Designing a minibinder against 4-hydroxybenzoyl-CoA thioesterase

A tyrosine, tucked between a phenylalanine and a proline at the start of a helix, is the landmark of this site on 4-hydroxybenzoyl-CoA thioesterase from Alphaproteobacteria. Its side chain offers both an aromatic ring to lean on and a hydroxyl for hydrogen bonding.

The target sequence, which may be one domain of the protein: MFKNTIKIPVEWGHCDPARIVFYPNYFSWFDQATRHLFDKAGLSYDIMHNEYKTLGFPLVDAQAEFISPTLFGDEIEVTSHISKWWRKTIEVSHEITNDGKTAVKGKEIRVWAVTDPDNPRKLKTKLIPEEFKLKFEKINTTV

The starting minibinder, 86 residues long: GSRVLIIFIFFDGRWTIRARKMTDDDERRIKSLKPVPPPPALLAFRRFLINNFLGFFLDGDDDDVSIRAYEERDGDKVTLVVVVSS

Predicted structure:
Amino acid sequence: MFKNTIKIPVEWGHCDPARIVFYPNYFSWFDQATRHLFDKAGLSYDIMHNEYKTLGFPLVDAQAEFISPTLFGDEIEVTSHISKWWRKTIEVSHEITNDGKTAVKGKEIRVWAVTDPDNPRKLKTKLIPEEFKLKFEKINTTV
Amino acid sequence: GSRVLIIFIFFDGRWTIRARKMTDDDERRIKSLKPVPPPPALLAFRRFLINNFLGFFLDGDDDDVSIRAYEERDGDKVTLVVVVSS
């Protein structure tokens, strides 16, 4: 399974006064982790924009399960992979571990979108190009 | 325009959060829920919510964003439904 792991040092600016991570930061970290997953696959957001003419996979659904808190001074790991492909959307799954134990699980659903040619302030969803999926699947099978 | 649904579920010492685009089905379901004041922490982090959960609403300006909250209780399970509109 093709996956990527990023390491995040928990800083005091991420935390509430009890030194526990304030929960919205996990979603920011999921977004960072998704970008790094595509970077590792050689399918960066720049490539999506310039070669595939897409805005990249805008987020349309996000969720998290908080199993245990993480604290100031911890170094957490965010491990991510694409867990499901639909015709226009993907599911990206995230697992945050702290000292080898799962602390948070996350899921993002993201859609392949372009600018609406009739309204540049509006998005239009499109099918994920099969060649994009095949390129990602070839990487996923080389390990 | 655009509306984002944020759902908090508190049950059995655990909690989950989900954020997604609000649908017509969601509007119908919310009519049966009890309105409650939005938690102060959500109000304090309005800009963060806009930037991270309203990104697919490209024409939104954060000056006109409203937040409304609704509650459902089922035994020990507490569901908080938050609607963010622009």

All structures and outcomes here are computed, and none has been checked by experiment. Each variant makes one or more swaps in the reference, meaning the best design so far. The first reference is the starting binder, which the modelling cannot place on the target with confidence.

1. Here's the takeaway for F11A, W15L and F53I: predicted binding deteriorates. The swaps replace aromatic side chains in the binder's first strand, second strand and a loop with smaller aliphatic ones. Neither design has a trustworthy placement, so contacts cannot explain the decline.

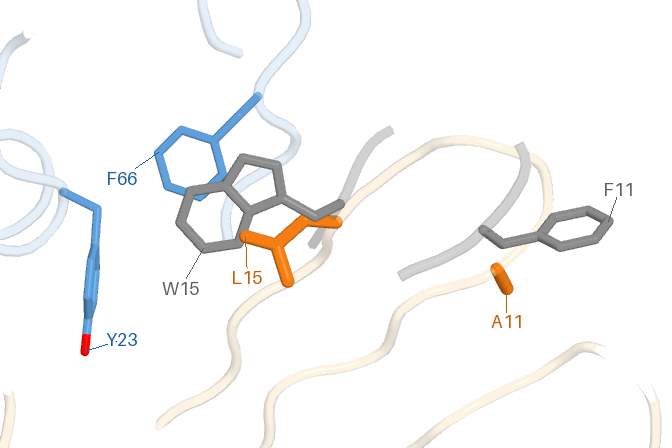
W15L and F11A with target Tyr23 and Phe66, in the close-up colours of gray for old side chains, orange for new and blue for the target. Here and below, any dashes link polar atoms that lie close in one sampled model; the text goes by what most predictions agree on, which may be fewer bonds.

2. Adding W15L, N52A and F57L to the binder should make binding about the same. The swaps shrink side chains in the second strand, second helix and third helix. The binder's position remains uncertain, and the reference stays.

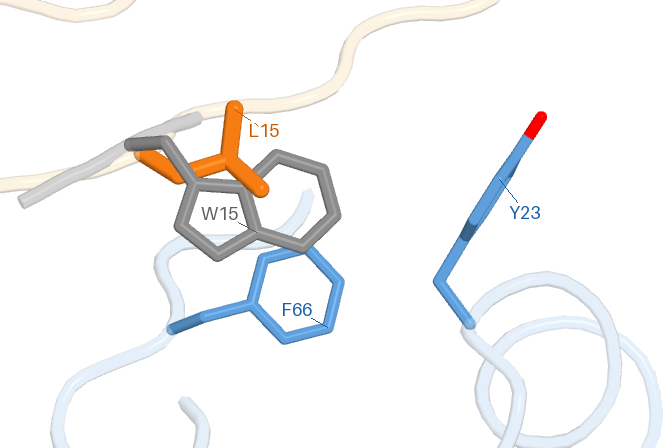
W15L with target Tyr23 and Phe66.

3. Carrying F56A, the binder forms a predicted interaction with the target that is weaker than that of the reference. Its third helix loses an aromatic ring, but without a reliable complex we cannot say what that ring was doing.

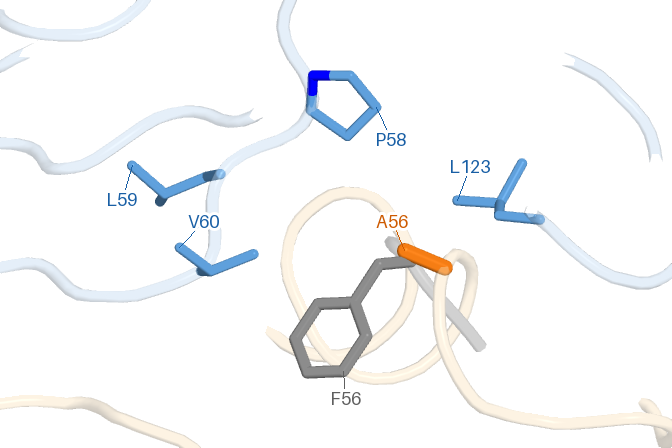
F56A with target Pro58, Leu59, Val60 and Leu123.

4. The F53I and Y70F variant should bind the target less tightly than the reference. A binder loop trades a flat ring for a branched side chain, and the third strand loses a hydroxyl. The placement is too doubtful to suggest a cause.

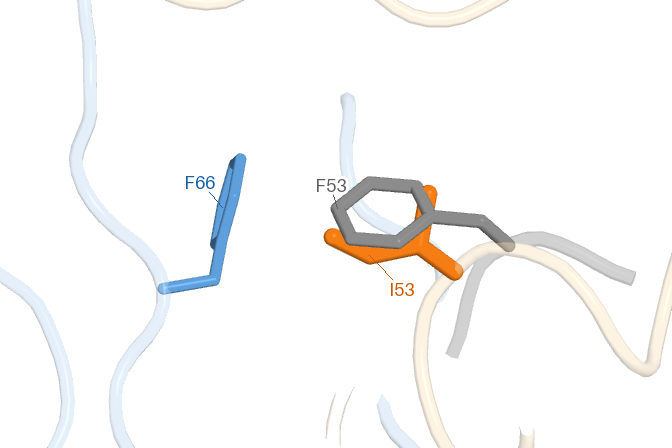
F53I with target Phe66, the old binder laid onto the new pose.

5. For W15L with R18G, the prediction is that binding deteriorates. Both swaps sit in the binder's second strand. Glycine removes a charge and generally destabilizes strands, though no dependable contacts back up either explanation.

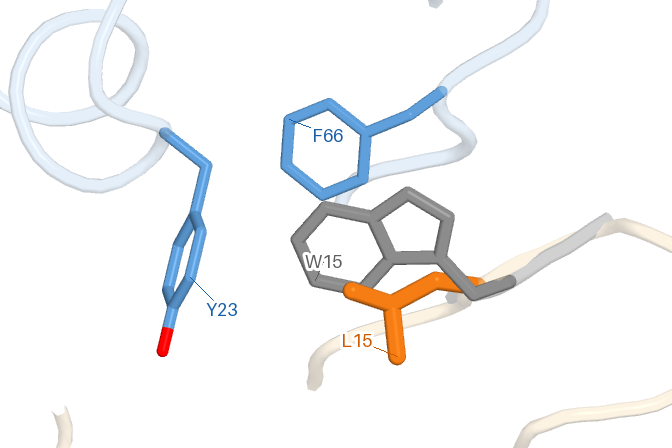
W15L with target Tyr23 and Phe66.

6. Adding A41S to the binder is expected to make binding weaker. This puts a hydroxyl on the second helix of a binder that still has no settled position, so we cannot tell what the new group faces.

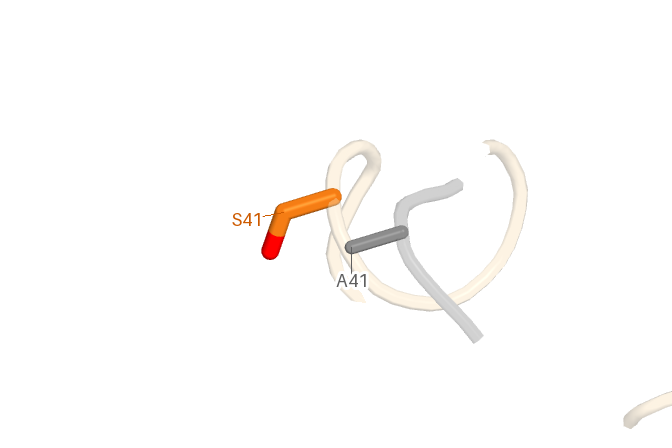
A41S, with no target residue close enough to be drawn.

7. With I17T, the binder's modelled interaction with the target is weaker than that of the reference. Threonine keeps the branched shape that suits the binder's second strand but is smaller and more polar. Again the complex is too uncertain to interpret, and the starting design remains the reference.

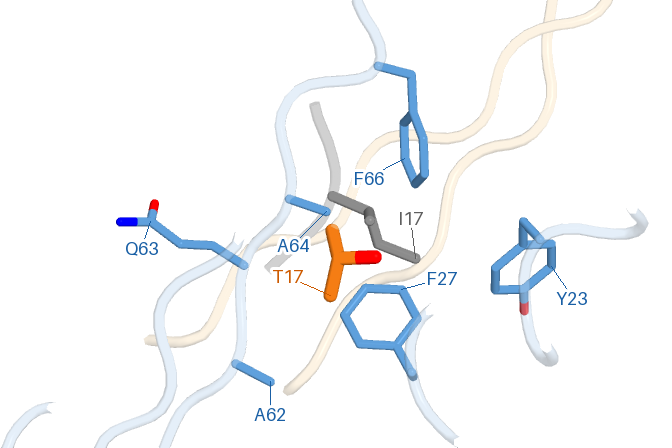
I17T with target Tyr23, Phe27, Ala64 and Phe66.

8. The I9T and L58A variant should bind the target more tightly than the reference. The binder now has a credible placement, yet Thr9 in its first strand has no consistent target contact, and Ala58 in its third helix only grazes target Arg121. The benefit may be indirect, perhaps through the binder's own packing, and cannot be assigned to either swap. Both carry forward.

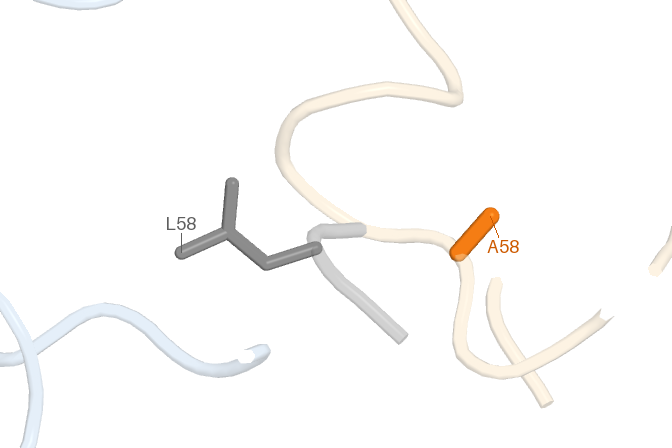
L58A, the old binder laid onto the new pose, with no target residue close enough to be drawn.

9. Here's the takeaway for A41S on this new reference: predicted binding improves. Alanine in the binder's second helix just brushed target Phe22, whereas serine rests against Phe22 and Tyr23 and hydrogen bonds to Tyr23. Elsewhere, binder Ala44 gains contact with target Pro24, and binder Leu54 with target Val60 and Val111. The same swap fared worse in variant 6, so the hydroxyl probably pays off only once the binder is seated with a partner in reach. Ser41 is kept.

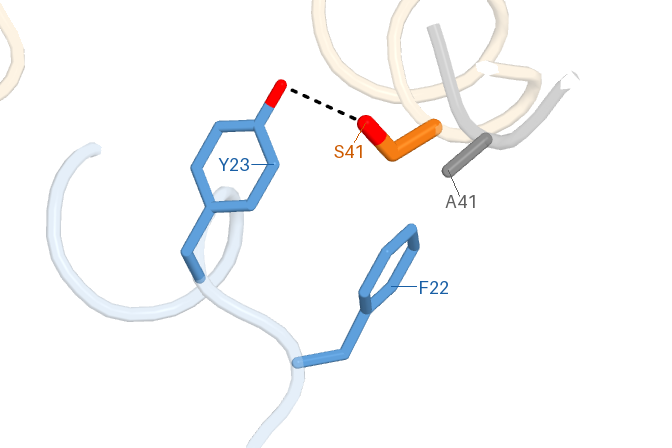
A41S with target Phe22 and Tyr23.

10. Adding W15L, N52K and F57L to the binder should make binding tighter. Lys52, in the second helix, keeps asparagine's backbone hydrogen bond with target Leu59 and adds packing and a salt bridge with target Asp31. Leu57, in the third helix, nestles against target Pro58 and Leu123, where phenylalanine had no lasting contact. Leu15 preserves tryptophan's packing and backbone bond with target Phe66, while binder Phe48 gains contact with target Asp31. The charge pair and added nonpolar contact are plausible causes, though neither is isolated. All three swaps join the reference.

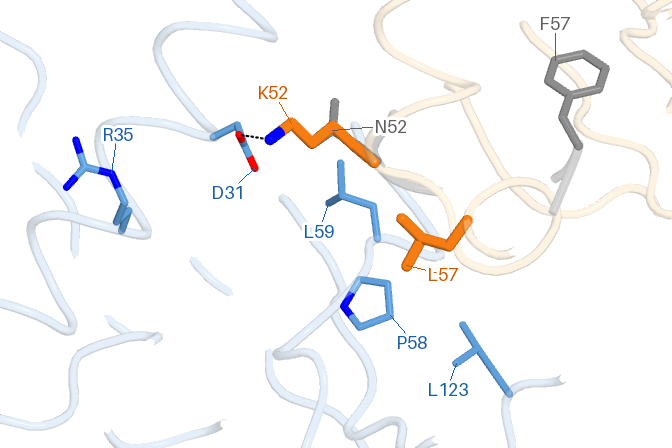
N52K and F57L with target Asp31, Pro58, Leu59 and Leu123.

11. Carrying F8Y, I17T and S41E, the binder forms a predicted interaction that is far weaker than that of the reference. It can no longer be placed reliably. Binder Phe8, Ile17 and Ser41 all touched target Tyr23, and Ile17 also lay against target Phe27 and Phe66. Added polarity and charge probably suit this aromatic patch poorly, but the swaps' individual shares are unknown.

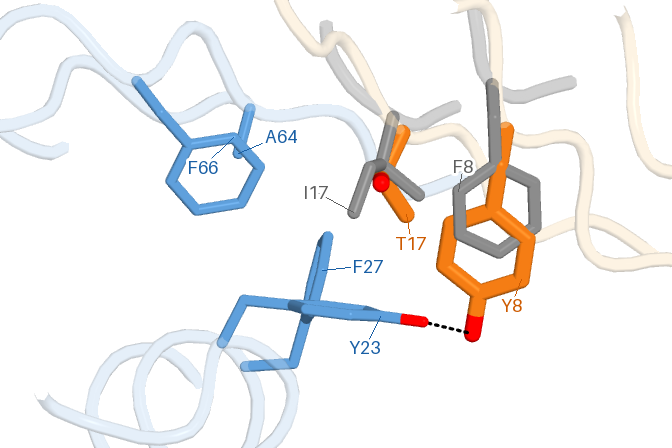
I17T and F8Y with target Tyr23, Phe27, Ala64 and Phe66.

12. The L15K and A19K variant should bind the target far less tightly than the reference. Binder Leu15 and Ala19 made backbone hydrogen bonds with target Phe66 and Ala62, pairing the binder's second strand with a target strand. With the lysines, no convincing complex remains. Lysine can make the same backbone bonds, so the likely trouble is fitting long, charged side chains along this seam.

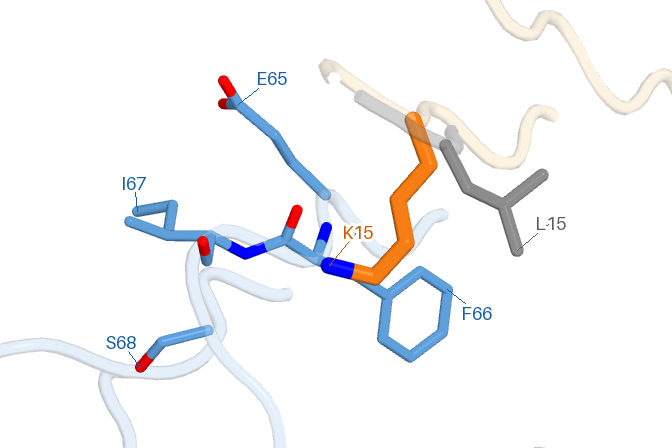
L15K with target Glu65, Phe66 and Ile67, the variant laid onto the earlier design's pose.

13. For L15T with F45E, predicted binding deteriorates sharply. Binder Thr15 keeps leucine's contacts with target Phe66. In the second helix, Phe45 covered target Tyr23, Pro24 and Phe27; Glu45 instead touches Phe22 and Tyr23 and hydrogen bonds to Tyr23, while binder Ser41 loses its hold on both. New contacts elsewhere, including binder Phe53 with target Phe27, do not compensate. Placing a charge on a nonpolar surface looks like the larger cost, although it was not tested alone.

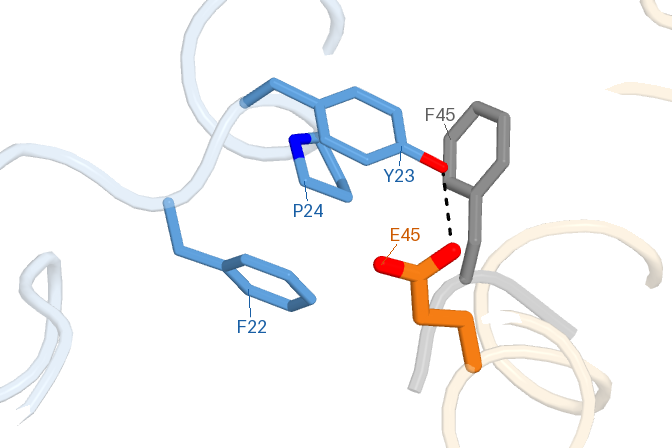
F45E with target Phe22, Tyr23 and Pro24, the old binder laid onto the new pose.

14. Adding F53V to the binder should make binding much weaker. From its loop, Phe53 stretched across target Leu59, Val60, Asp61 and Ala62, but valine reaches only Leu59. Binder Ser41 also lets go of target Tyr23, and binder Leu54 of target Pro58, although binder Phe56 picks up target Leu123. Since valine is also hydrophobic, the ring's size and shape seem to be what hold this region in place.

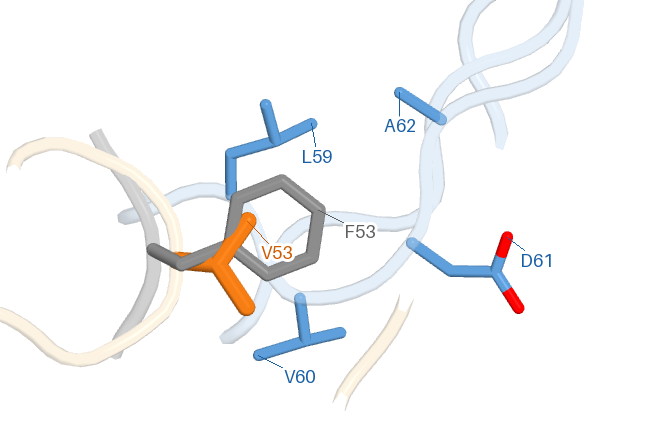
F53V with target Leu59, Val60, Asp61 and Ala62.

15. With L54P, the binder's computed interaction is weaker than that of the reference. Proline in the third helix still meets target Pro58, Val60 and Leu123, but loses leucine's contact with Val111 and its backbone hydrogen bond with Leu59. That fits a shorter residue with no backbone NH to donate. Binder Phe53 also slips off target Ala62, and binder Leu57 off target Pro58 and Leu123.

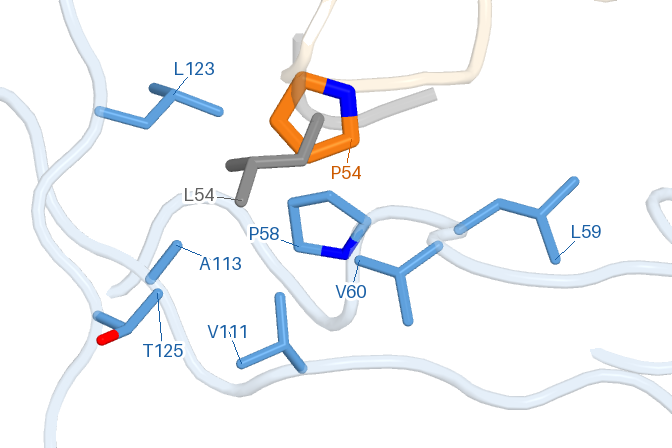
L54P with target Pro58, Leu59, Val60, Val111 and Leu123.

16. The G55P, A58F and I67V variant should bind the target about as well as the reference. In the binder's third helix, Pro55 skims target Leu59, where glycine had no regular contact, and Phe58 leans on target Leu123, where alanine only grazed Arg121. Position 67, in the third strand, stays out of the interface. These contacts may be too peripheral to matter, and the swaps are not kept.

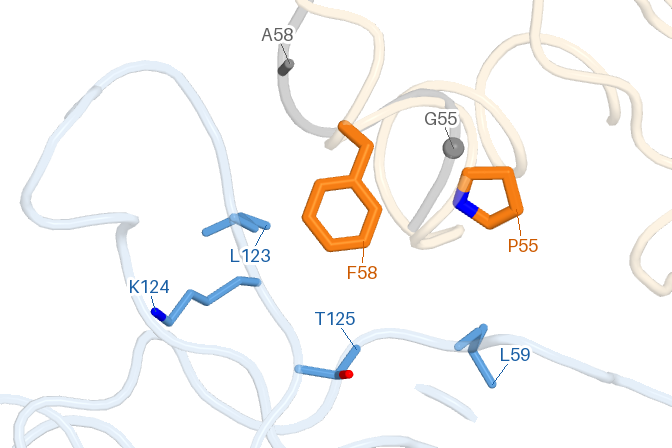
A58F and G55P with target Leu59, Leu123, Lys124 and Thr125, the old binder laid onto the new pose.

17. Here's the takeaway for A58F, D61N and I67V: predicted binding holds steady. Binder Phe58 now lies against target Leu55, Arg121 and Leu123, while loop position 61 and strand position 67 make no persistent contact before or after. Once more, extra contact at position 58 brings no net gain, and the reference stands.

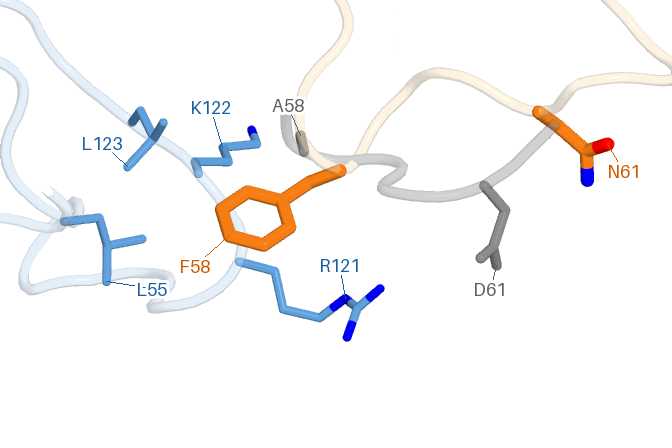
A58F and D61N with target Leu55, Arg121 and Leu123.

18. Adding R18Y and F48V to the binder should make binding far weaker. Arg18, in its second strand, formed a salt bridge with target Asp61 and touched Gln63. Phe48, in its second helix, spanned target Phe27, Ser28, Asp31 and Leu59. The variant has no dependable placement. Losing either the charge or the broad ring could be responsible.

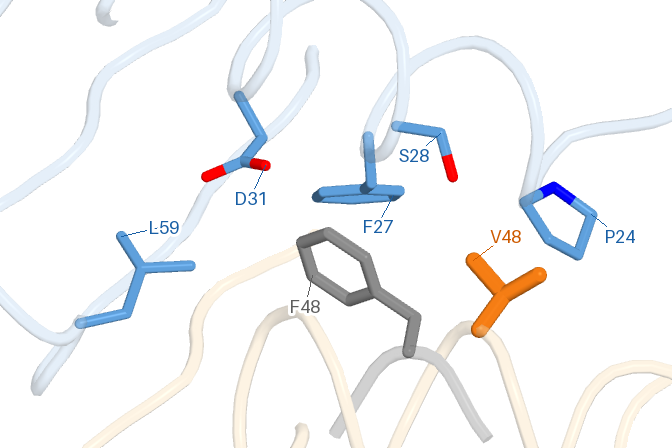
F48V with target Phe27, Ser28, Asp31 and Leu59, the variant laid onto the earlier design's pose.

The best design overall is variant 10, which carries I9T, W15L, A41S, N52K, F57L and L58A. It is predicted to bind far better than the start, with a confidently modelled interface.

Its sequence: GSRVLIIFTFFDGRLTIRARKMTDDDERRIKSLKPVPPPPSLLAFRRFLINKFLGFLADGDDDDVSIRAYEERDGDKVTLVVVVSS

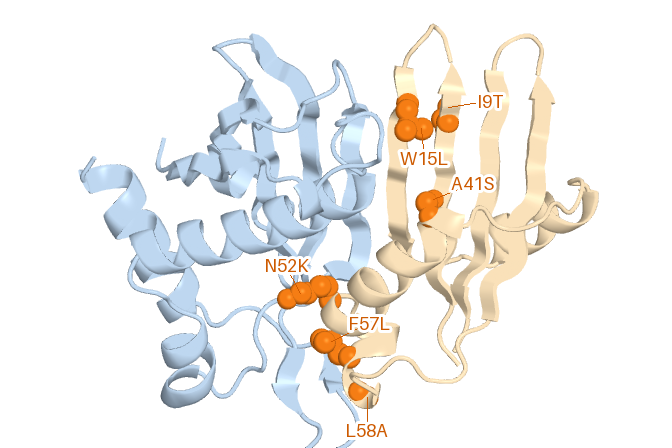
The final complex, with the target pale blue, the binder pale orange and side chains that differ from the start as orange spheres.

So what does this target want? The predictions favor a binder strand, through positions 15, 17 and 19, that pairs by backbone bonds with target Phe66, Ala64 and Ala62. They favor nonpolar cover for the patch around target Tyr23 and Phe27, supplied by binder Phe8, Ile17, Phe45 and Phe48, with a small hydroxyl at position 41 to bond with Tyr23. Along target Pro58 to Ala62, the clearest evidence is for a large ring at binder position 53 and leucine at 54, with Leu57 adding contact nearby. Positive charges belong opposite the acids: binder Lys52 faces target Asp31, Arg18 faces Asp61 and Arg14 faces Glu65, though none was tested alone.

The predictions disfavor shrinking binder Phe53 and putting proline at 54. From combined swaps, and so less certainly, they also disfavor acids at 41 or 45, a polar residue at 17, lysines at 15 and 19, and giving up Arg18 and Phe48. Extra bulk at position 58 offers no predicted gain.